The target is an ArsR family DNA-binding transcriptional regulator from Nocardiopsis: MLTSEQRLSAIQRLGRALSDPTRCRLLLALLEGPDYPAGLADRLELTRQNVSNHLACLRDCGLVRTQARGRQVSYELVDASLAHALEDLLGVVWGTTQPHEPSGPQSSEGQPAEPRK

The starting design is a 65-residue minibinder: SEEEERELVKRVFEVVRERYALTPEDRELLEELERLFDEEGDVALVGSYLVVFLYLLYRRRRRRQ

The predicted pose of the binder on its target:
Amino acid sequence: MLTSEQRLSAIQRLGRALSDPTRCRLLLALLEGPDYPAGLADRLELTRQNVSNHLACLRDCGLVRTQARGRQVSYELVDASLAHALEDLLGVVWGTTQPHEPSGPQSSEGQPAEPRK
Amino acid sequence: SEEEERELVKRVFEVVRERYALTPEDRELLEELERLFDEEGDVALVGSYLVVFLYLLYRRRRRRQ
């Protein structure tokens, strides 16, 4: 079991890897789903080489993984836990701090109840 | 602005303290991260630390499945 100092050091090491603005943008883009380096480059208006270099860093840090799709390789967040962490932080940044959002169409408020019959 | 960003980070610390079932070790780590923010004030870096903190918290819970 790691000591508190070792856990803090690990958080700082991974956090420094994340603090790059481009790597953050890539992680947020991948929150929407897996994508290819070319697609990410287009979406973020970056060169493909720049995106590929940052994705390699994220892969080496264990934050993204790859999946073969024929001749191409897509990237995605390493697991659902990272996605949840990013979603919680985004909720606070955009002024939404309560992840216990109402589920279903009624929570979208104001819309008519769905007829079931 | 920098003041709005700092307030946002402090809100995230409050949310994490209030919403998550933290072990004493997790609380100690969170307090240390907040002290680092108070000393440095680098919103991007501390924000990244919080993402990692939450990631590790969620990953621990997921492993129990």
């Amino acid at each position: 079991m790691l000591t508190s100092e070792q856990r803090l050091s690990a958080i700082q090491r991974l956090g420094r890897a994340l603090s790059d603005p481009t790597r953050c943008r890539l992680l947020l883009a991948l929150l929407e789903g897996p994508d290819y380096p070319a697609g990410l480059a287009d979406r973020l208006e970056l060169t493909r080489q720049n995106v590929s270099n940052h994705l390699a860093c994220l892969r080496d840090c264990g934050l993204v993984r790859t999946q073969a799709r024929g001749r191409q390789v897509s990237y995605e967040l390493v697991d659902a836990s990272l996605a949840h962490a990013l979603e919680d932080l985004l909720g606070v940044v955009w002024g939404t701090t309560q992840p216990h959002e109402p589920s279903g169409p009624q929570s979208s408020e104001g819309q008519p109840a769905e007829p079931r019959k | 602005s920098e003041e709005e960003e700092r307030e946002l980070v402090k809100r995230v610390f409050e949310v994490v303290r209030e919403r998550y079932a933290l072990t004493p070790e997790d609380r100690e780590l969170l307090e240390e991260l907040e002290r680092l923010f108070d000393e440095e004030g680098d919103v991007a870096l501390v924000g990244s630390y919080l993402v990692v903190f939450l990631y590790l918290l969620y990953r621990r819970r997921r492993r129990r499945q």

The site is mostly helical. One stretch of the target presents Arg7, Leu8, Ile11, Leu14, Gly15 and Leu18, and another runs from Ser81 through Ala85, Asp88 and Leu89 to Val92 and Val93, with Leu63, Val78 and Asp79 in loops. The binder's third helix lies against both stretches, its first helix meets the area around target Val92, and its second covers target Arg7 to Gln12. Nothing here is measured experimentally: structures and binding effects alike are computational predictions. Each variant is built on and compared with the template, the best design so far, initially the starting sequence.

In the presence of D26F, L29F and E32A, predicted binding appears diminished. In the template, binder Asp26 forms a salt bridge with target Arg7, Leu29 lies against target Arg7, Leu8 and Ile11, and Glu32 touches target Leu8. The variant cannot be placed reliably on the target. Lost charge pairing and added bulk are both plausible causes, and the mutations are dropped together.

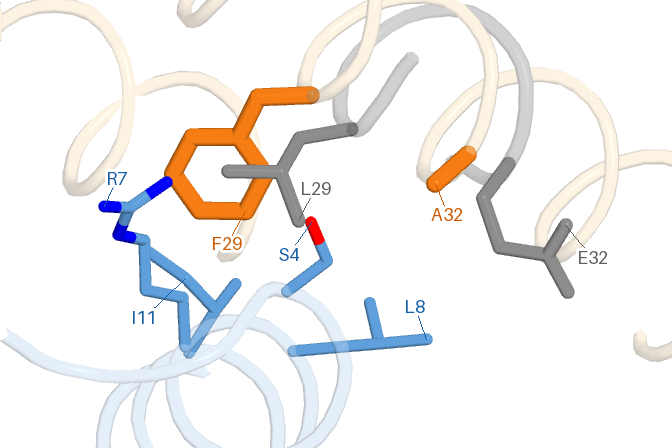
L29F and E32A near target Ser4, Arg7, Leu8 and Ile11, with old side chains gray, new ones orange and target residues blue. Throughout, dashed lines are the polar contacts of just the one model drawn; a bond that most other predictions lack is treated as absent in the text.

One would expect the Y55F variant to bind more tightly than the template. Tyr55, on the binder's third helix, hydrogen-bonds to target Asp79 and rests on Ser81 and Leu82. Phenylalanine gives up that bond but also reaches target Leu63 and Val78, while binder Arg59 forms a salt bridge with Asp79. The ring seems to gain nonpolar neighbors without leaving the carboxylate unpaired. This becomes the template.

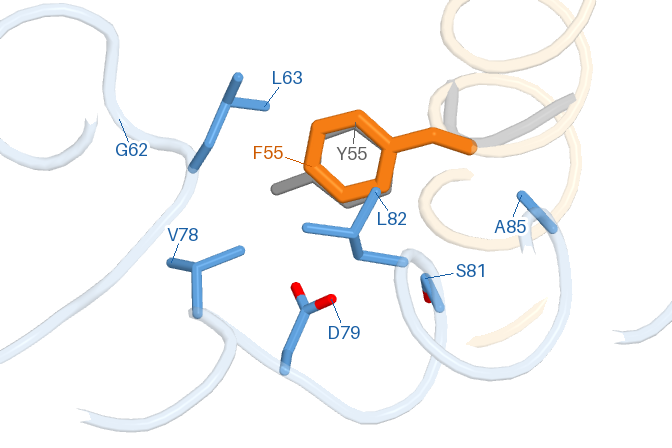
Y55F among target Leu63, Val78, Asp79, Ser81 and Leu82.

Modelling F55L suggests much poorer binding. The ring's contacts with target Leu63, Val78, Ser81 and Leu82 give way to no dependable pose. Leucine is also hydrophobic, but it is shorter and branched, and probably cannot fill the same space. Phe55 stays.

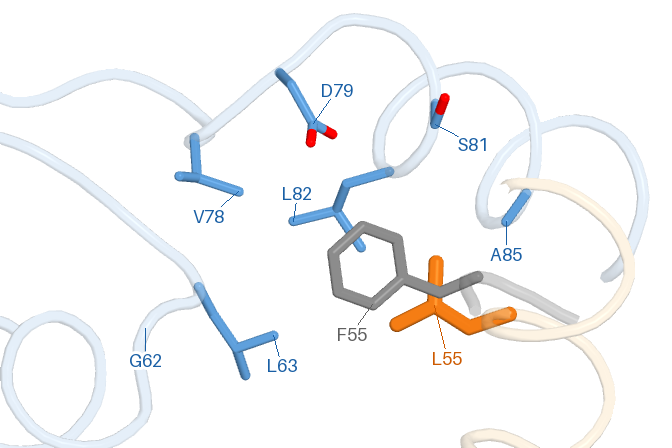
F55L beside target Leu63, Val78, Ser81 and Leu82.

Per the model, combining Y20F, E32L and L56I probably leaves recognition of the target intact. Binder loop position 20 trades a hydrogen bond with target Asp88 for packing on Asp88 and Val92. Position 32 shifts from target Leu8 to Ser4, and position 56 closes in on target Ile11. Binder Leu50 picks up target Leu89, while binder Leu8 loses target Val93. Gains and losses may cancel, and the template stands.

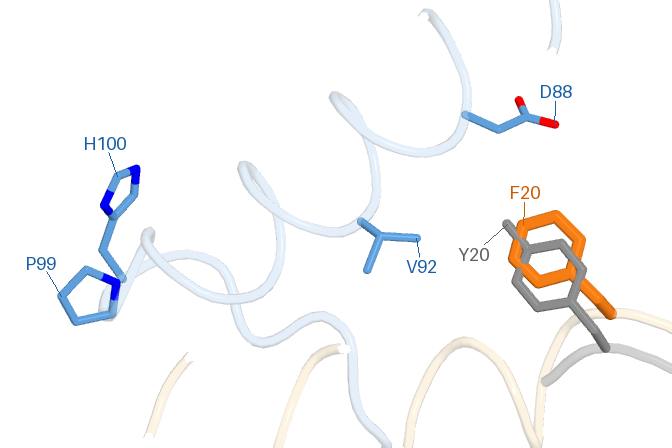
Y20F near target Asp88 and Val92.

Y58R is predicted to weaken binding. Binder Tyr58 lies along target Ser81, His84, Ala85 and Asp88, hydrogen-bonding to the last. Arginine covers much the same surface, with a hydrogen bond to His84 and a salt bridge to Asp88, though binder Leu8 loses target Val93. These attractive-looking contacts do not account for the decline, and the variant is set aside.

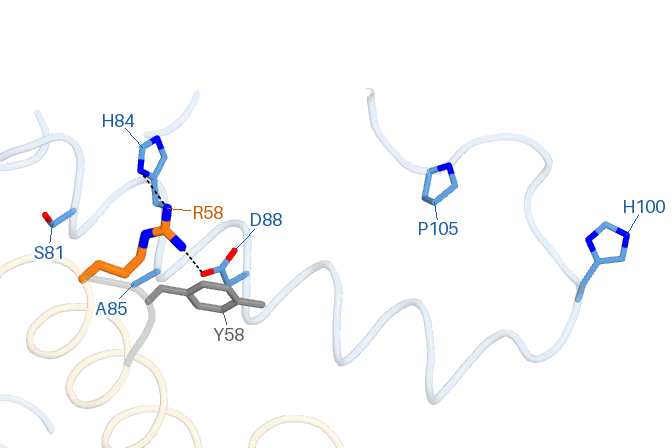
Y58R alongside target Ser81, His84, Ala85 and Asp88.

The variant pairing L54M with Y58R is set against the template, and its computed binding is superior. Binder Arg58 again forms the salt bridge with target Asp88, now without the His84 hydrogen bond. Leu54 sits on target Ala85, whereas Met54 only grazes Ala85 and Asp88, and some packing elsewhere disappears. Methionine is the only difference from the previous variant, so it helps when Arg58 is present. Perhaps its flexibility accommodates the arginine, but the contacts leave this open. Both mutations are carried forward.

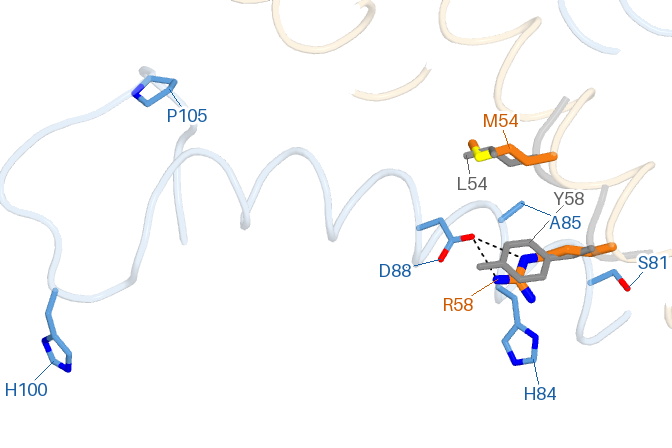
Y58R and L54M near target Ser81, His84, Ala85 and Asp88.

With V52F, modelled binding appears greatly diminished. Binder Val52 nestles against target Ile11 and Leu14, and with phenylalanine no convincing complex emerges. Where helices approach closely, a large ring can hold them apart, which may be happening here. Valine is retained.

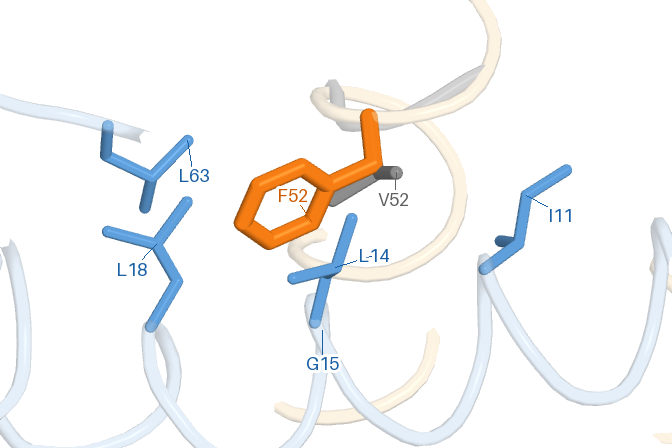
V52F facing target Ile11, Leu14, Gly15 and Leu18.

One would expect a variant with L29F and L57M to bind far more weakly than the template. Binder Leu29 normally covers target Arg7, Leu8 and Ile11, while Leu57 makes no consistent target contact. The pose is again uncertain. Suspicion falls on Phe29, now present in two poorer variants, but it is never tested alone. Neither mutation is kept.

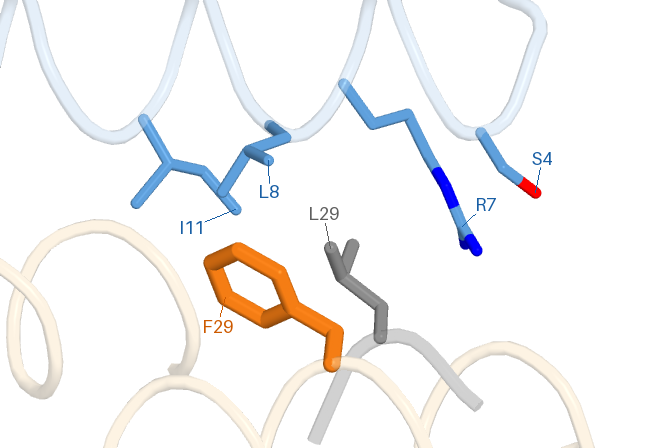
L29F near target Ser4, Arg7, Leu8 and Ile11.

Revisiting F55L on the current template suggests much poorer binding. Without the ring against target Leu63, Val78, Ser81 and Leu82, the binder's placement is once more unresolved. Met54 and Arg58 evidently do not compensate, so Phe55 remains.

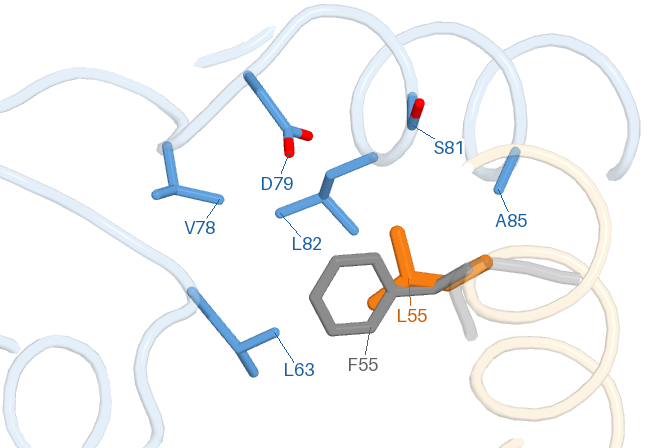
F55L near target Leu63, Val78, Asp79 and Leu82.

Per the model, V51L probably enhances recognition of the target. Val51, on the binder's third helix, touches target Leu18 and Leu89, whereas leucine reaches Ala85, Leu86 and Leu89. Binder Val12 also gains target Leu89, and Met54 settles against target Asp88. The extra carbon likely fills spare room in a nonpolar patch. Leu51 joins the template.

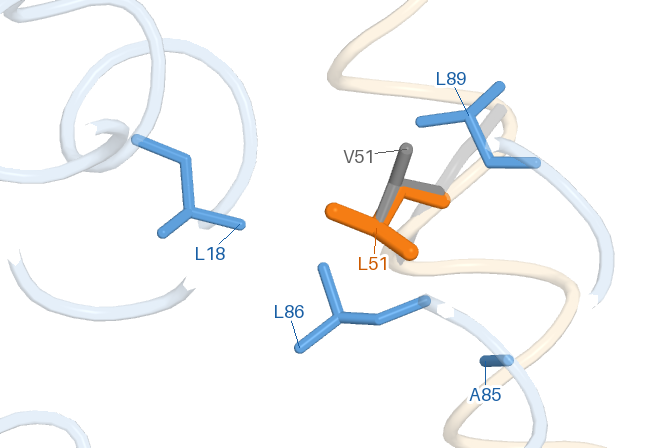
V51L among target Leu18, Ala85, Leu86 and Leu89.

D26E weakens binding in the prediction. Binder Asp26 pairs with target Arg7, but Glu26 finds no steady partner, and binder Glu25 takes over the salt bridge. The charge is unchanged, so the position of the carboxylate appears to matter. Aspartate is kept.

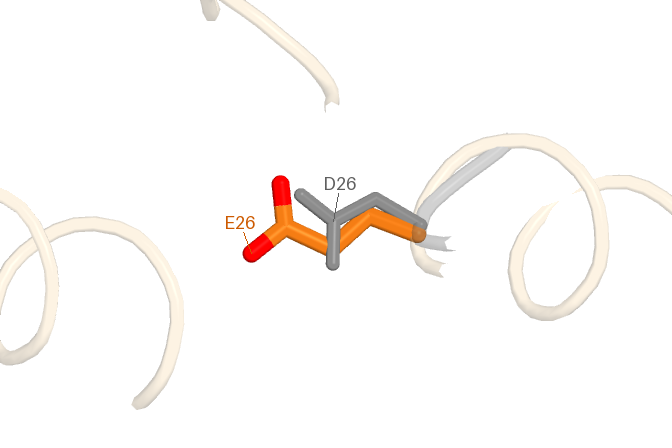
D26E, with the old binder laid onto the new pose and no target residue close enough to be drawn.

Set against the template, the variant carrying S48Q and F55R has far inferior predicted binding. Binder Ser48 sits against target Gly15, and Phe55 occupies the patch around target Leu63 and Leu82. No trustworthy pose is found for their replacements. Glutamine could crowd a close approach, and arginine would bring charge into largely nonpolar surroundings. Either might be responsible, and both are discarded.

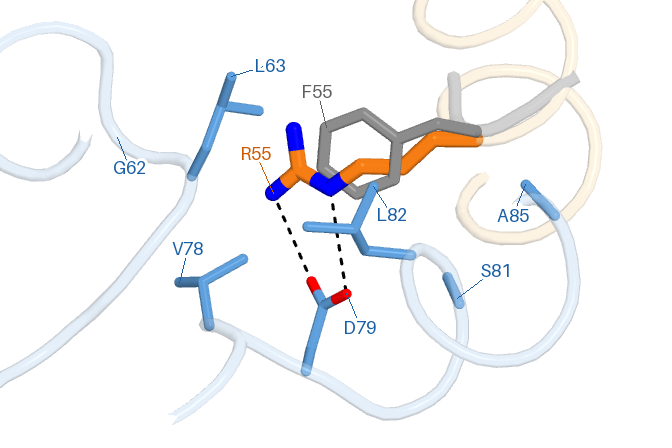
F55R beside target Leu63, Val78, Asp79 and Leu82.

In the presence of L33W, computed binding appears sharply diminished. Leu33, on the binder's second helix, touches target Leu8. Tryptophan instead meets target Ile11 and hydrogen-bonds to Gln12, while binder Tyr49 loses Ile11. Binder Ser48 gains contacts with target Leu18 and Ser19, so the bulky indole may be shifting the interface into a poorer fit. Leucine stays.

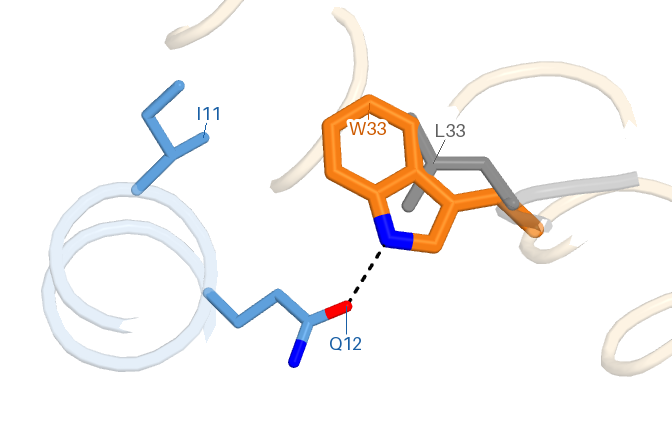
L33W near target Ile11 and Gln12, with the old binder laid onto the new pose.

With E2P, L8I and R63E, one would expect tighter binding than the template's. Binder positions 2 and 63 have no persistent target contact before or after. Binder Ile8 keeps the leucine's contacts with target Val93 and Thr96 but not Val92, and binder Val12 loses target Leu89. The contacts offer no explanation. Proline is often comfortable at a helix start, and glutamate reduces the charge of the arginine-rich tail, but no single mutation can be credited. All three enter the template.

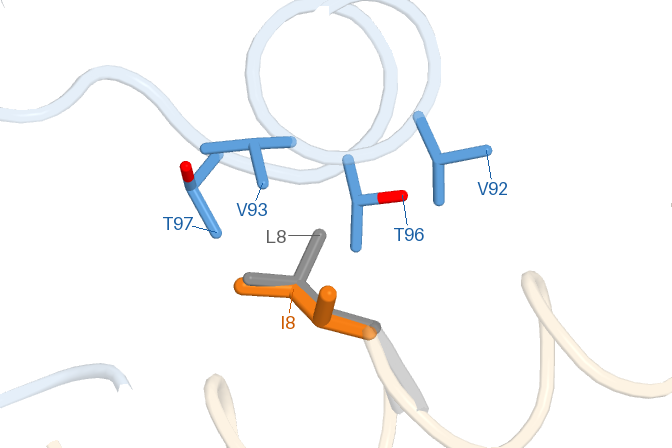
L8I near target Val92, Val93, Thr96 and Thr97.

Modelling E4F, R58M and R59M together suggests much poorer binding. Binder position 4 gains a contact with target Thr97. The methionines lie against target Ser81, with Met58 still covering His84 and Ala85, but the salt bridges from Arg58 to target Asp88 and from Arg59 to target Asp79 vanish. So do the backbone hydrogen bond from position 59 to Ser81 and the contact of binder Phe55 with target Val78. Lost charge pairing is the likeliest cause, though it is not isolated. The template is unchanged.

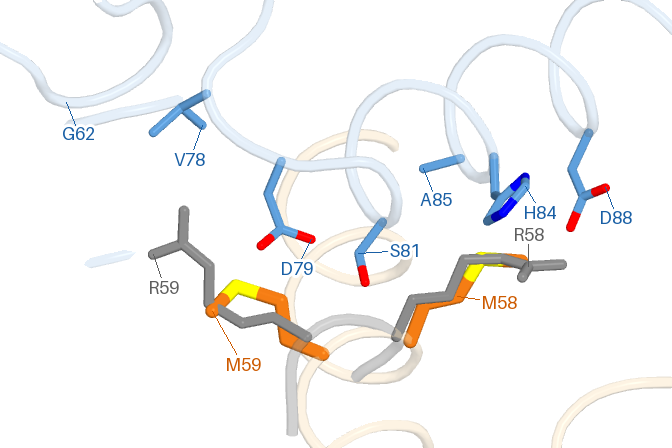
R58M and R59M near target Asp79, Ser81, His84 and Asp88.

Per the model, the reversion F55Y probably leaves recognition about as it is. Tyrosine regains its hydrogen bond to target Asp79 and keeps Leu63, Ser81 and Leu82, but loses Val78, and binder Arg59 loses its backbone hydrogen bond to Ser81. Phenylalanine's earlier advantage thus seems to depend on the surrounding sequence, with the aromatic ring being what matters most. Phe55 is retained.

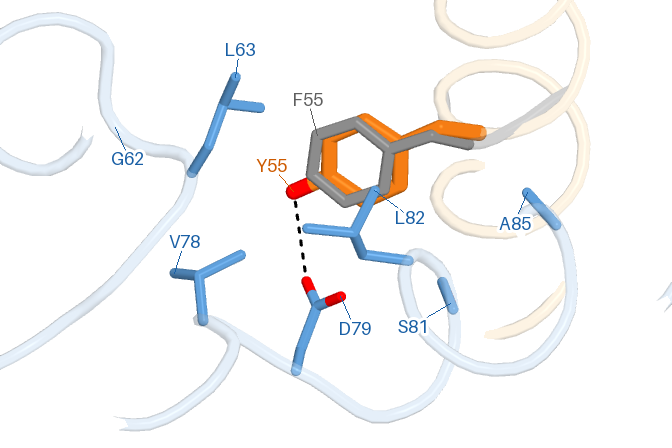
F55Y among target Leu63, Val78, Asp79, Ser81 and Leu82.

S48G is computed to weaken binding. Binder Ser48 fits against target Gly15 and Leu18, which glycine hardly reaches. Removing the side chain probably leaves a gap, and glycine also tends to destabilize helices. Serine stays.

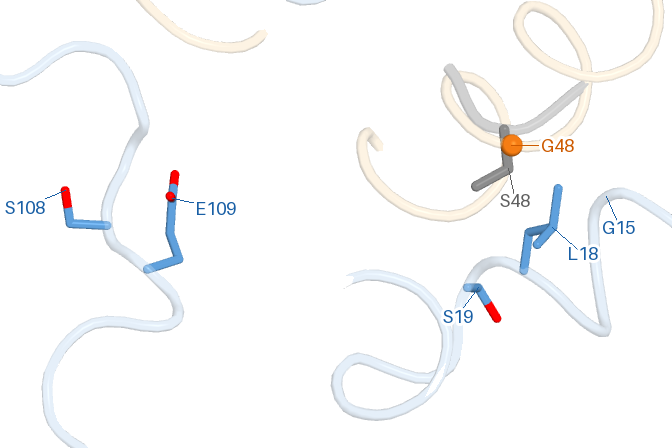
S48G opposite target Gly15, Leu18 and Ser19.

The variant with E7I and V52Q is compared with the template, and its modelled binding is far inferior. Binder Glu7 only brushes target Thr96, whereas Val52 is packed against target Ile11 and Leu14. The new complex cannot be modelled with any certainty. A longer, polar side chain in that snug nonpolar spot is the more probable culprit, and neither mutation is adopted.

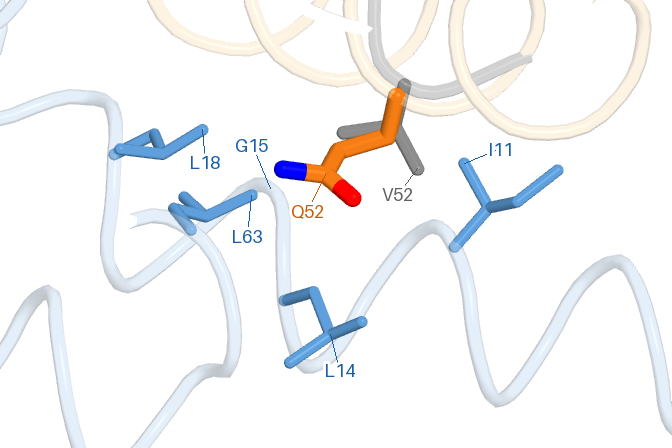
V52Q facing target Ile11, Leu14, Gly15 and Leu18.

With R11Y, V12E and L29V, predicted binding appears greatly diminished. Binder Arg11, Val12 and Val15 all rest on target Val92 in the template. In the variant Tyr11 just skims it, Val15 loses it, and Glu12 puts a charged side chain against target Leu89. Binder Val29 touches target Ser4 and Arg7 but misses Leu8 and Ile11, which leucine covers. Two nonpolar patches seem to suffer at once, and these mutations are left behind.

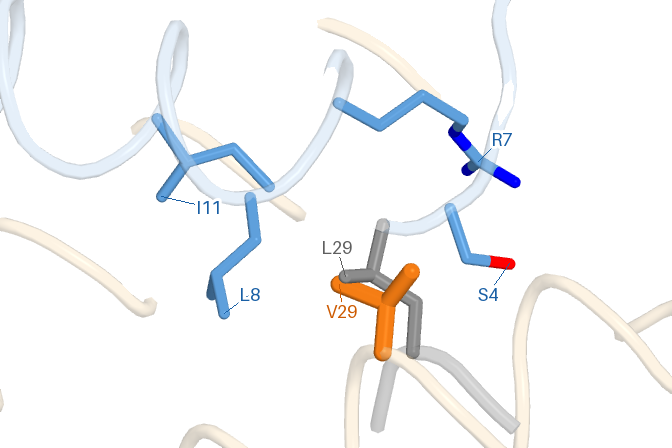
L29V near target Ser4, Arg7, Leu8 and Ile11.

The best design overall carries E2P, L8I, V51L, L54M, Y55F, Y58R and R63E. It is predicted to bind far better than the start, with a confidently modelled interface.

Its sequence is: SPEEEREIVKRVFEVVRERYALTPEDRELLEELERLFDEEGDVALVGSYLLVFMFLLRRRRRERQ

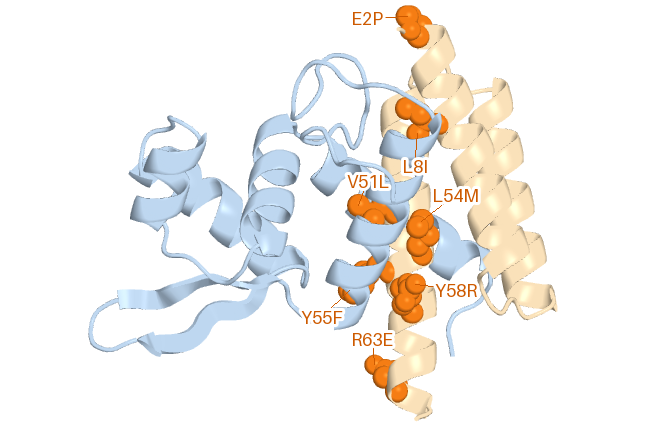
The final complex, with the target pale blue, the binder pale orange and side chains that differ from the start as orange spheres.

The predictions favor a binder whose third helix carries the interface with closely sized side chains. They call for an aromatic ring at binder position 55 against target Leu63 and Leu82, leucine at 51 against target Ala85, Leu86 and Leu89, compact valine at 52 against target Ile11 and Leu14, and serine at 48 opposite target Gly15. Around this core, they favor nonpolar cover for target Val92 and Val93 from binder positions 8, 12 and 15, and leucines at 29 and 33. At the edges, the preferred charge pairs are binder Asp26 with target Arg7, binder Arg59 with target Asp79, and binder Arg58, accompanied by Met54, with target Asp88.

The clearest things to avoid are leucine at binder position 55, large rings at 33 or 52, glycine at 48 and glutamate at 26. Evidence from combined mutations also argues, less firmly, against resizing Leu29, putting polar or charged groups at 12, 52 or 55, and removing the arginines at 58 and 59 together.